A binder for this site on a putative gamma-glutamylcyclotransferase from leotiomyceta had to satisfy two kinds of chemistry at once. Aromatic and aliphatic side chains offered nonpolar surface to bury, but they lay among acidic residues and loops whose backbone groups would need new hydrogen-bond partners once water was displaced. The starting point was a 66-residue minibinder of two helices, and each new design was made from, and compared with, the best one so far, called the working design. None of these binders was made or assayed, so every structure and binding effect is a prediction.

Target sequence: MHSEKAQKSEGSGAPHRFPGLFPAKEEPLSPFYTMLQSAPPDYLTQRDEPVDFPPAFPVYYFFYGSLTTPAQVKRILDLPEEPPLREAEVFGYAIAKWGDYPALINGKQGQVVTGSAYLVRSEEEAQKLSYYETNAYEVADCWIHFKDHKEPNEIGGKVFMYAGDAQALLEQRFDRKLWNRQMGGKLG

Starting binder: SAELERKIAELIREYDELLRRRLEAVERLKEAGQSPEQSERMAARVMRRLKREFRRSLRRIVREAQ

Backbone model:
């Protein structure tokens, strides 16, 4: 835990846990500085809780495997024609292999994965994609950078990430995390 | 320590800039016809994601200082 009492001389009833931290640019307002100053004493030890967002559609999904093929998207979503996909990239990720399938995992800062993005229009479409990908993957937020020189040139979206232990996957070891997730089911 | 405080200040600046850029992208969708309600939901998602990532990064910085 970061020391909550770096502020030695302030003596307030609501102590700042990171005293002496000033943004190098005091103007304009710093949302993250403000948030940190108001954070509870156990901020750093709190568990990351599952995010329970209402679905927000439409939303871009980034694809990096078989769904980069418009015909495949058409088939899986039961569309009347092949949808236009936008060429795109995501940063900070890497591609590993889970069997014969690409598997997106966390990568080094700035590491690039190239693919395409589809604007998912409804929860029904999202559910069809999730069924196709199976529980070996889980939906995560990502930031999508488009390569087609059209606006928006970047946007928040979703991506299917490998749901198991990325280190075990890279080392081709038994993946206890994936096993636990898939207990009582079939591997996807 | 001064090194820890410097790393935290840099992280704050990084995430303030990320937030600004990402909210600008949401505004461009609003200008292109996305509903205000959808834009508000996207902005809220941006903030929640960045807060989560910020805490994880800060936790890492603090662990490295120990």
């Amino acid at each position: 835990m970061h020391s909550e009492k770096a502020q030695k001389s302030e003596g307030s009833g609501a102590p700042h846990r990171f005293p002496g931290l000033f943004p190098a640019k005091e103007e304009p307002l710093s949302p993250f500085y403000t948030m940190l100053q108001s954070a509870p004493p156990d901020y750093l030890t709190q568990r990351d809780e599952p995010v329970d967002f209402p679905p927000a559609f439409p939303v871009y999904y980034f694809f990096y495997g078989s769904l980069t093929t418009p015909a495949q998207v058409k088939r899986i979503l039961d569309l009347p024609e092949e949808p236009p996909l936008r060429e795109a990239e995501v940063f900070g990720y890497a591609i590993a292999k889970w069997g014969d399938y690409p598997a997106l995992i966390n990568g080094k800062q700035g590491q690039v994965v190239t693919g395409s993005a589809y604007l998912v229009r409804s929860e029904e479409e999202a559910q069809k994609l999730s069924y196709y990908e199976t529980n070996a993957y889980e939906v995560a937020d990502c930031w999508i950078h488009f390569k087609d020189h059209k606006e928006p040139n970047e946007i928040g979206g979703k991506v299917f990430m490998y749901a198991g232990d990325a280190q075990a996957l890279l080392e081709q070891r038994f993946d206890r995390k994936l096993w636990n997730r898939q207990m009582g089911g079939k591997l996807g | 320590s001064a090194e820890l405080e410097r790393k935290i200040a840099e992280l704050i600046r990084e995430y303030d800039e990320l937030l600004r850029r990402r909210l600008e992208a949401v505004e461009r969708l609003k200008e292109a016809g996305q509903s205000p309600e959808q834009s508000e939901r996207m902005a809220a998602r941006v903030m929640r994601r960045l807060k989560r990532e910020f805490r994880r990064s800060l936790r890492r910085i603090v662990r490295e200082a120990q």

The first design, V46A/M47L in the second helix, ranked lower than the starting binder. Binder V46 had rested against target W143, while binder M47 only grazed target F32. Alanine lacks the branched methyl groups with which valine can cover an indole ring, so lost packing was a plausible cause, although the two changes were not separated. The model could not place this design reliably on the target, and its new contacts were unknown.

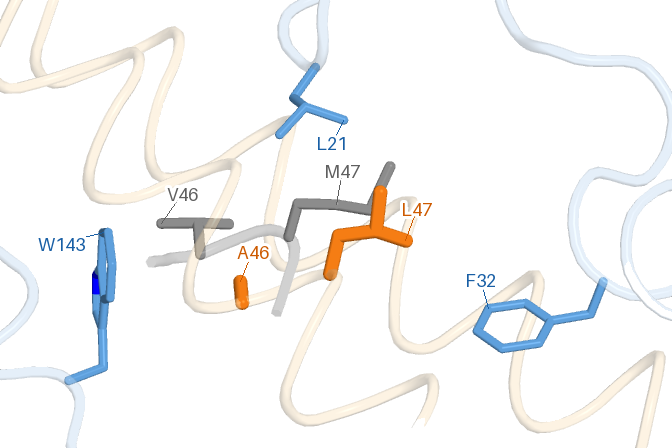
Binder changes V46A and M47L are shown near target L21, F32 and W143, with the old side chains in gray, the new ones in orange and the target's residues in blue. Throughout, dashed lines are the polar contacts of just the one model drawn; the text goes by what most predictions agree on, which may be fewer bonds.

R28F/L50N, with a change in each helix, was also a poorer predicted binder. Both binder positions had been peripheral, R28 just reaching target E151 and L50 just reaching target F32. The changes removed a positive charge near an acidic loop and put a polar amide beside an aromatic ring. Either could have been unfavorable, but such light contacts, with no dependable model of the new complex, explained little.

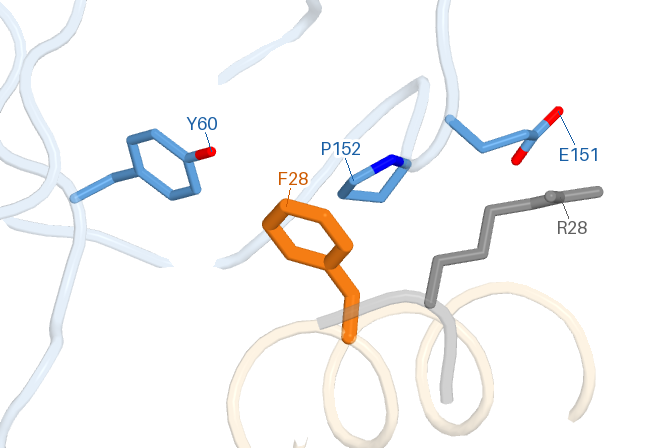
Binder change R28F is shown with target Y60, E151 and P152.

In the first helix, I12F/Y15L was predicted to weaken binding. Binder I12 had fitted against target F32 and Y33, and binder Y15 had also leaned on F32. The pair effectively moved an aromatic ring one turn along the helix, which may have crowded the space at position 12. No trustworthy arrangement of the two proteins emerged to test that idea.

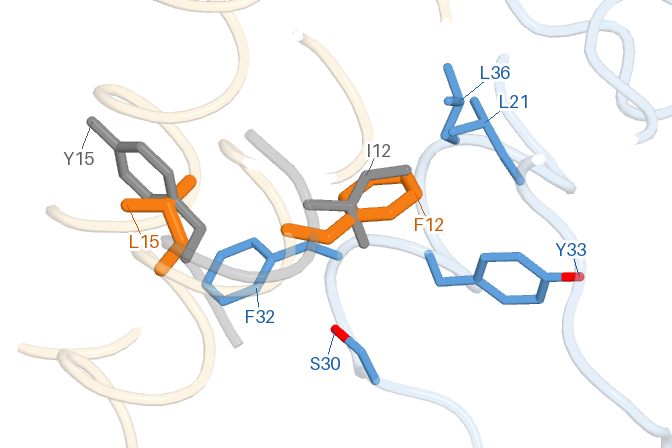
Binder changes I12F and Y15L appear among target L21, S30, F32, Y33 and L36.

F54L/L58N ranked far lower than the working design. These residues sat a turn apart on the binder's second helix, where F54 covered target F32 and M35, and L58 met target F18, L36 and L44. Leucine offered less surface than phenylalanine, and asparagine brought an amide to side chains that could not hydrogen-bond with it. The new binding geometry was uncertain, but the large loss was consistent with disruption of a continuous hydrophobic patch.

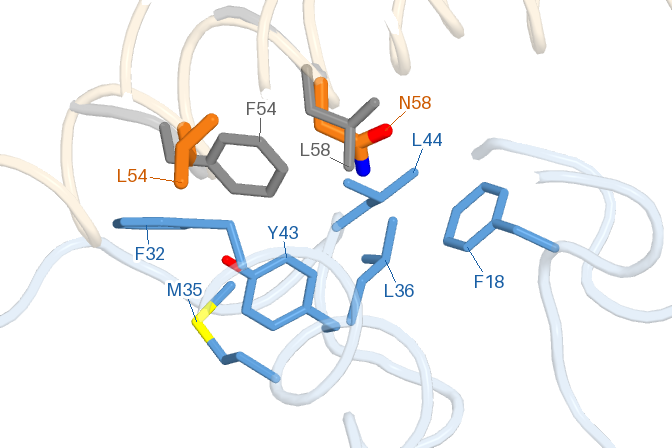
Binder changes F54L and L58N are overlaid on the earlier design's pose, with target F18, F32, M35, L36, Y43 and L44.

The design carrying F54M/R55T was less likely to bind, by the model. Methionine kept binder position 54 nonpolar but replaced the rigid ring that had faced target F32 and M35 with a flexible chain. Binder R55 had lain against target Y43, hydrogen-bonded to Q46 and the backbone of R47, and formed a salt bridge with D48. Short, uncharged threonine seemed unable to do all of this, though the altered complex was too uncertain to inspect.

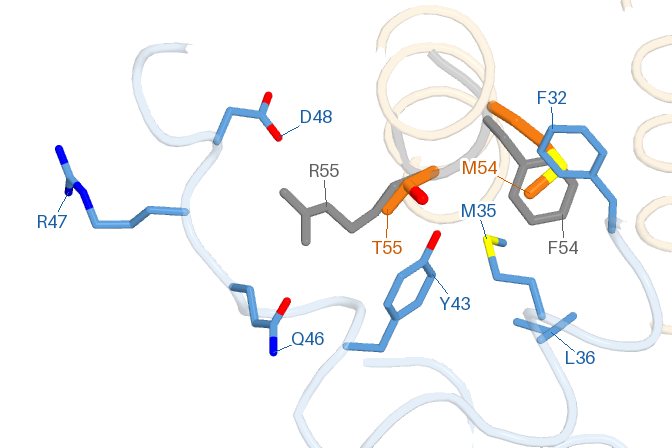
Binder changes F54M and R55T are superposed on the earlier pose beside target F32, M35, Y43, Q46, R47 and D48.

R22H/R59Y was expected to be a weaker binder. On the first helix, binder R22 had lain against target W143, and near the end of the second, binder R59 had donated hydrogen bonds to the backbone of target L44 and Q46. A guanidinium group can engage neighboring carbonyls in a way that a tyrosine hydroxyl cannot, and histidine has less reach than arginine. Both losses were possible, and without a reliable placement neither could be singled out.

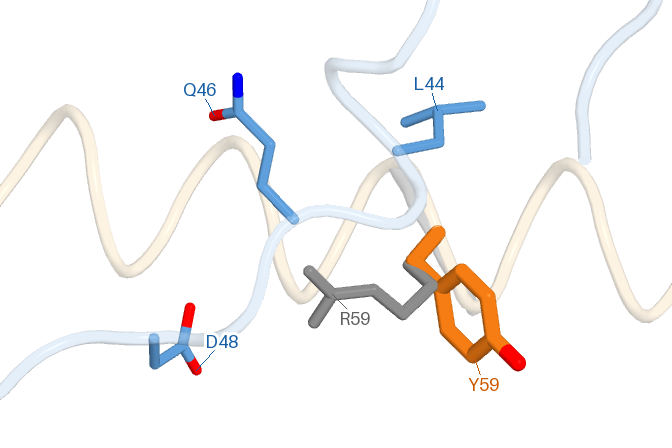
Binder change R59Y is laid onto the earlier pose near target L44, Q46 and D48.

The conservative pair Y15F/L58I ranked lower as well. It removed the hydroxyl from the binder ring beside target F32 and reshaped the side chain that met target F18, L36 and L44. Isoleucine branches closer to the backbone than leucine and favors a helix somewhat less, so hydrophobicity alone may not have been enough at position 58. The model settled on no clear binding mode, and a cost from Y15F remained possible.

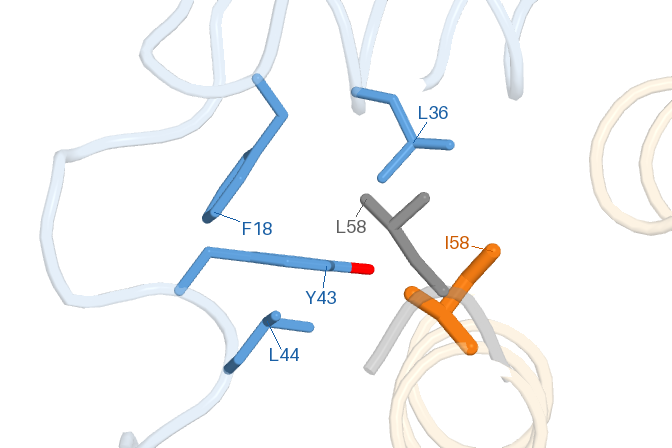
Binder change L58I is drawn with target F18, L36, Y43 and L44.

D16V/R55T was a far poorer predicted binder than the working design. Binder D16 had nestled against target S30 and F32, hydrogen-bonding to the serine and to the backbone of F32. A carboxylate suits such a place at the start of a target helix, where backbone NH groups lack partners, whereas the valine side chain accepts no hydrogen bonds. This design could not be positioned with confidence. Because R55T had accompanied a smaller loss when paired with F54M, the comparison suggested that D16V was more damaging than F54M.

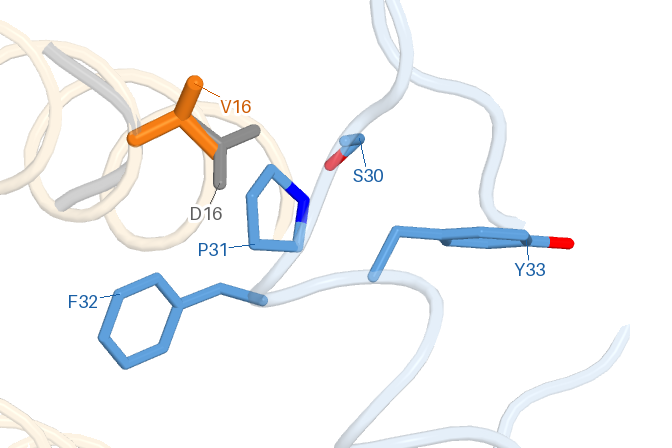
Binder change D16V is overlaid on the earlier pose with target S30, P31, F32 and Y33.

R48H/R55P, both in the second helix, was predicted to weaken binding. Binder R48 had contacted the ring of target F53, and binder R55 had engaged target Y43 and the loop from Q46 to D48. Proline could not reproduce those polar bonds and, lacking a backbone NH, tends to break a helix. Either effect might have contributed, but the new contacts could not be established.

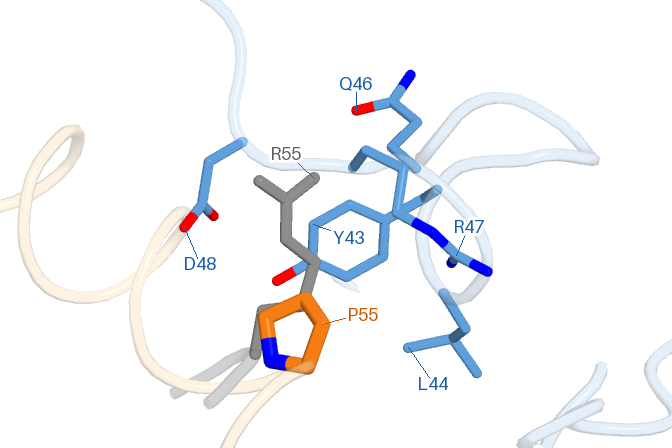
Binder change R55P is shown beside target Y43, L44, Q46, R47 and D48.

With R22W/R55G, the design again ranked lower. The first change put a bulky indole where binder R22 had met target W143, and the second removed the side chain that had paired with target D48. Glycine also makes a helix more flexible. No reliable complex was obtained. Designs with threonine, proline or glycine at position 55 had now all fared worse, which pointed to a role for the arginine, although it was never changed alone.

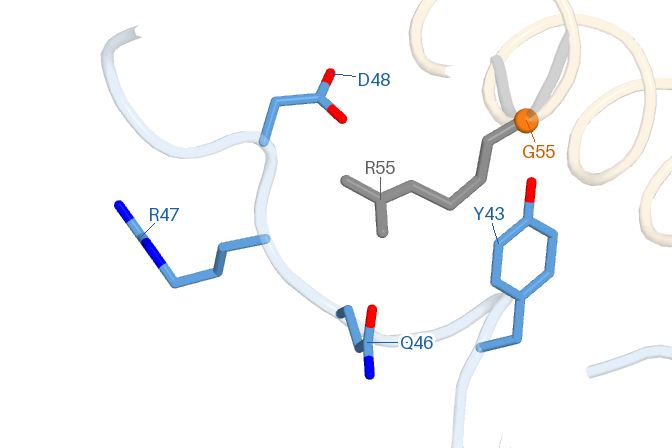
Binder change R55G is superposed on the earlier pose with target Y43, Q46, R47 and D48.

A25M/R49F was less likely to bind, according to the model. Binder A25 had sat close against target E154, and binder R49 against target D141 and C142. Both changes presented large nonpolar groups to strands bearing acidic residues, and R49F also removed a complementary charge. Crowding or poor solvation of those acids was a reasonable inference, though the position of the altered binder remained unresolved.

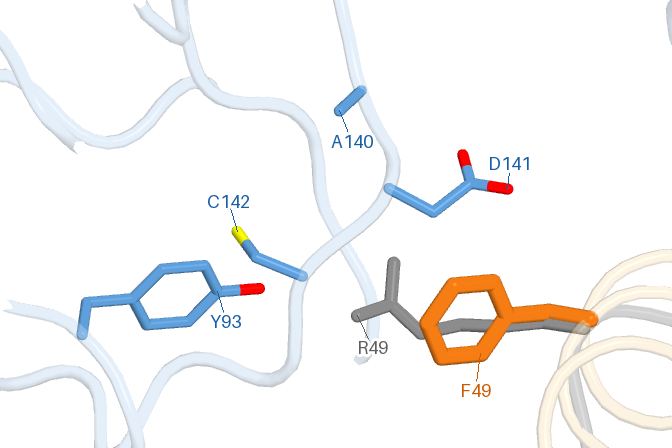
Binder change R49F is laid onto the earlier pose near target Y93, A140, D141 and C142.

Y15N/R45I ranked far higher than the starting binder and became the working design. Binder R45 had held its positive charge close to target K158, whereas I45 packed against target F53 and D141. At binder position 15, the smaller asparagine kept the contact with target F32. The start of the first helix also gained contacts, as binder L4 and E5 reached target F18 and E5 hydrogen-bonded to the backbone of target G20. Trading charge repulsion for nonpolar packing offered a natural explanation, but the gain belonged to the pair, and both changes were carried forward.

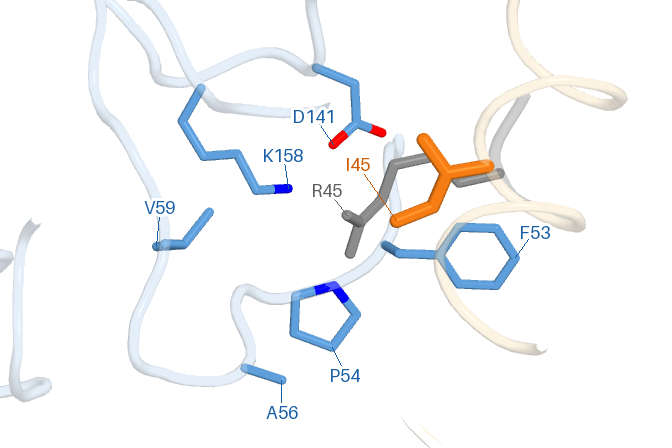
Binder change R45I is shown among target F53, P54, A56, V59, D141 and K158.

On this background, R28K/L50I was expected to be a much weaker binder. In the working design, binder R28 had formed a salt bridge with target E154, but lysine, despite its equal charge, found no stable partner. Binder I50 touched target F32 as leucine had. Nearby, binder K51 gained contact with target F32, while binder F54 lost contact with target L36. The reach of arginine and the packing of the second helix may both have mattered, and neither change was kept.

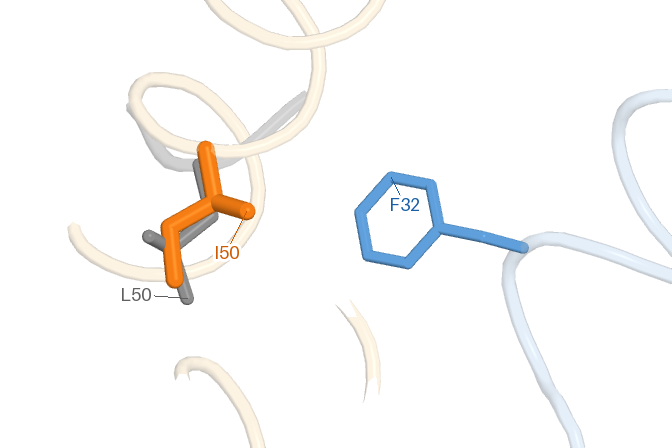
Binder change L50I is drawn next to target F32.

R41E/E53D, in the second helix, ranked far lower than the working design. Binder R41 had lain against target F53 and A56 and hydrogen-bonded to the backbone of target P54, whereas binder E53 had only brushed target Y93. A glutamate carboxylate cannot donate a hydrogen bond to a carbonyl, which made the charge reversal a likely contributor. Shortening the acid at position 53 could also have mattered, and the model gave no dependable structure to distinguish the two.

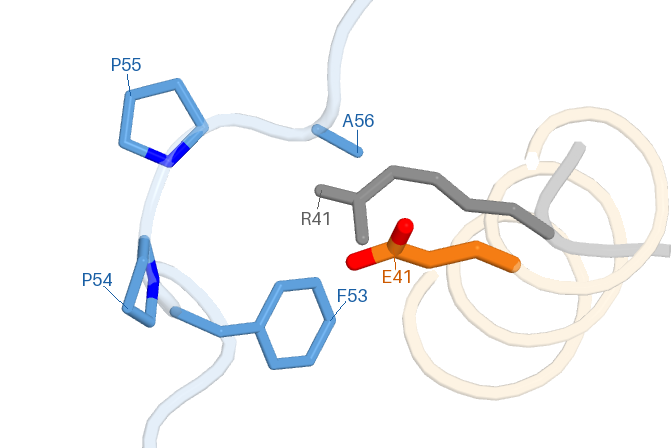
Binder change R41E appears with target F53, P54, P55 and A56.

M42Q/R48D was predicted to strengthen binding, and both changes entered the working design. Binder M42 had packed against target W143, I155 and G156. Glutamine retained the W143 contact and hydrogen-bonded to the backbone of G156, suiting a place where a ring adjoined accessible main chain. Binder D48, like the arginine before it, touched target F53 and hydrogen-bonded to the backbone of target V51, and it now packed against V51 too. Elsewhere, binder R49 gained a hydrogen bond to the backbone of target G92, as did binder E53 to target Q109, while binder L50 and F54 lost contact with target F32 and L36, respectively. The added polar bonds may have outweighed the lost packing, but neither change was isolated.

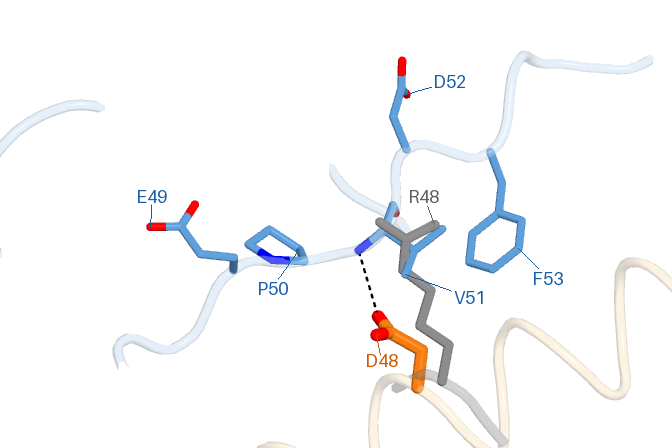
Binder change R48D is shown with target E49, P50, V51, D52 and F53.

The best design overall was therefore Y15N/M42Q/R45I/R48D, a far better predicted binder than the start, with a confidently modelled interface.

Final binder: SAELERKIAELIRENDELLRRRLEAVERLKEAGQSPEQSERQAAIVMDRLKREFRRSLRRIVREAQ

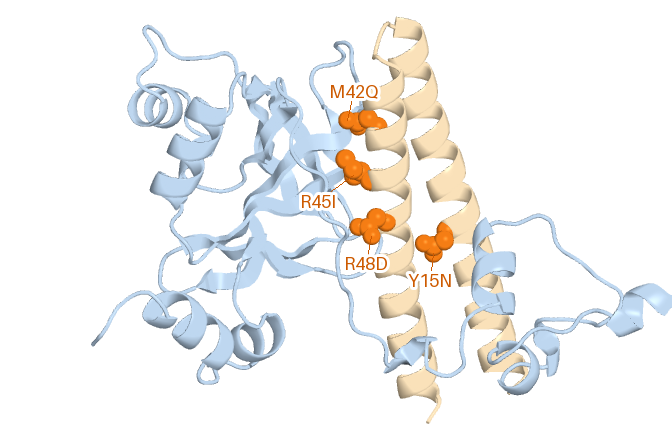
The whole final complex is shown with the target in pale blue, the binder in pale orange and the side chains introduced by Y15N/M42Q/R45I/R48D as orange spheres.

Taken together, the predictions favored a binder whose I8, I12, L19, F54, L58 and V62 covered the nonpolar surface around target F18, L21, F32, M35, L36 and L44, with binder V46 against target W143. Around this core they favored closely matched polar groups: binder D16 at target S30 and the F32 backbone, R55 and R59 along the target segment ending at D48, R41 at the backbone of target P54, and R28 opposite target E154. The higher-ranking designs added asparagine at binder position 15 together with a nonpolar side chain at 45, then glutamine at 42 together with aspartate at 48.

Since changes were made in pairs, and some of these positions were never varied, the preference at any single position remained an inference. Within that limit, the predictions argued against a positive charge beside target K158, a polar or reshaped side chain at binder position 58, bulky nonpolar groups facing the acidic strands, and helix-breaking residues at 55. They also disfavored replacing a side chain that hydrogen-bonded to the target's backbone with one unable to make the same bonds.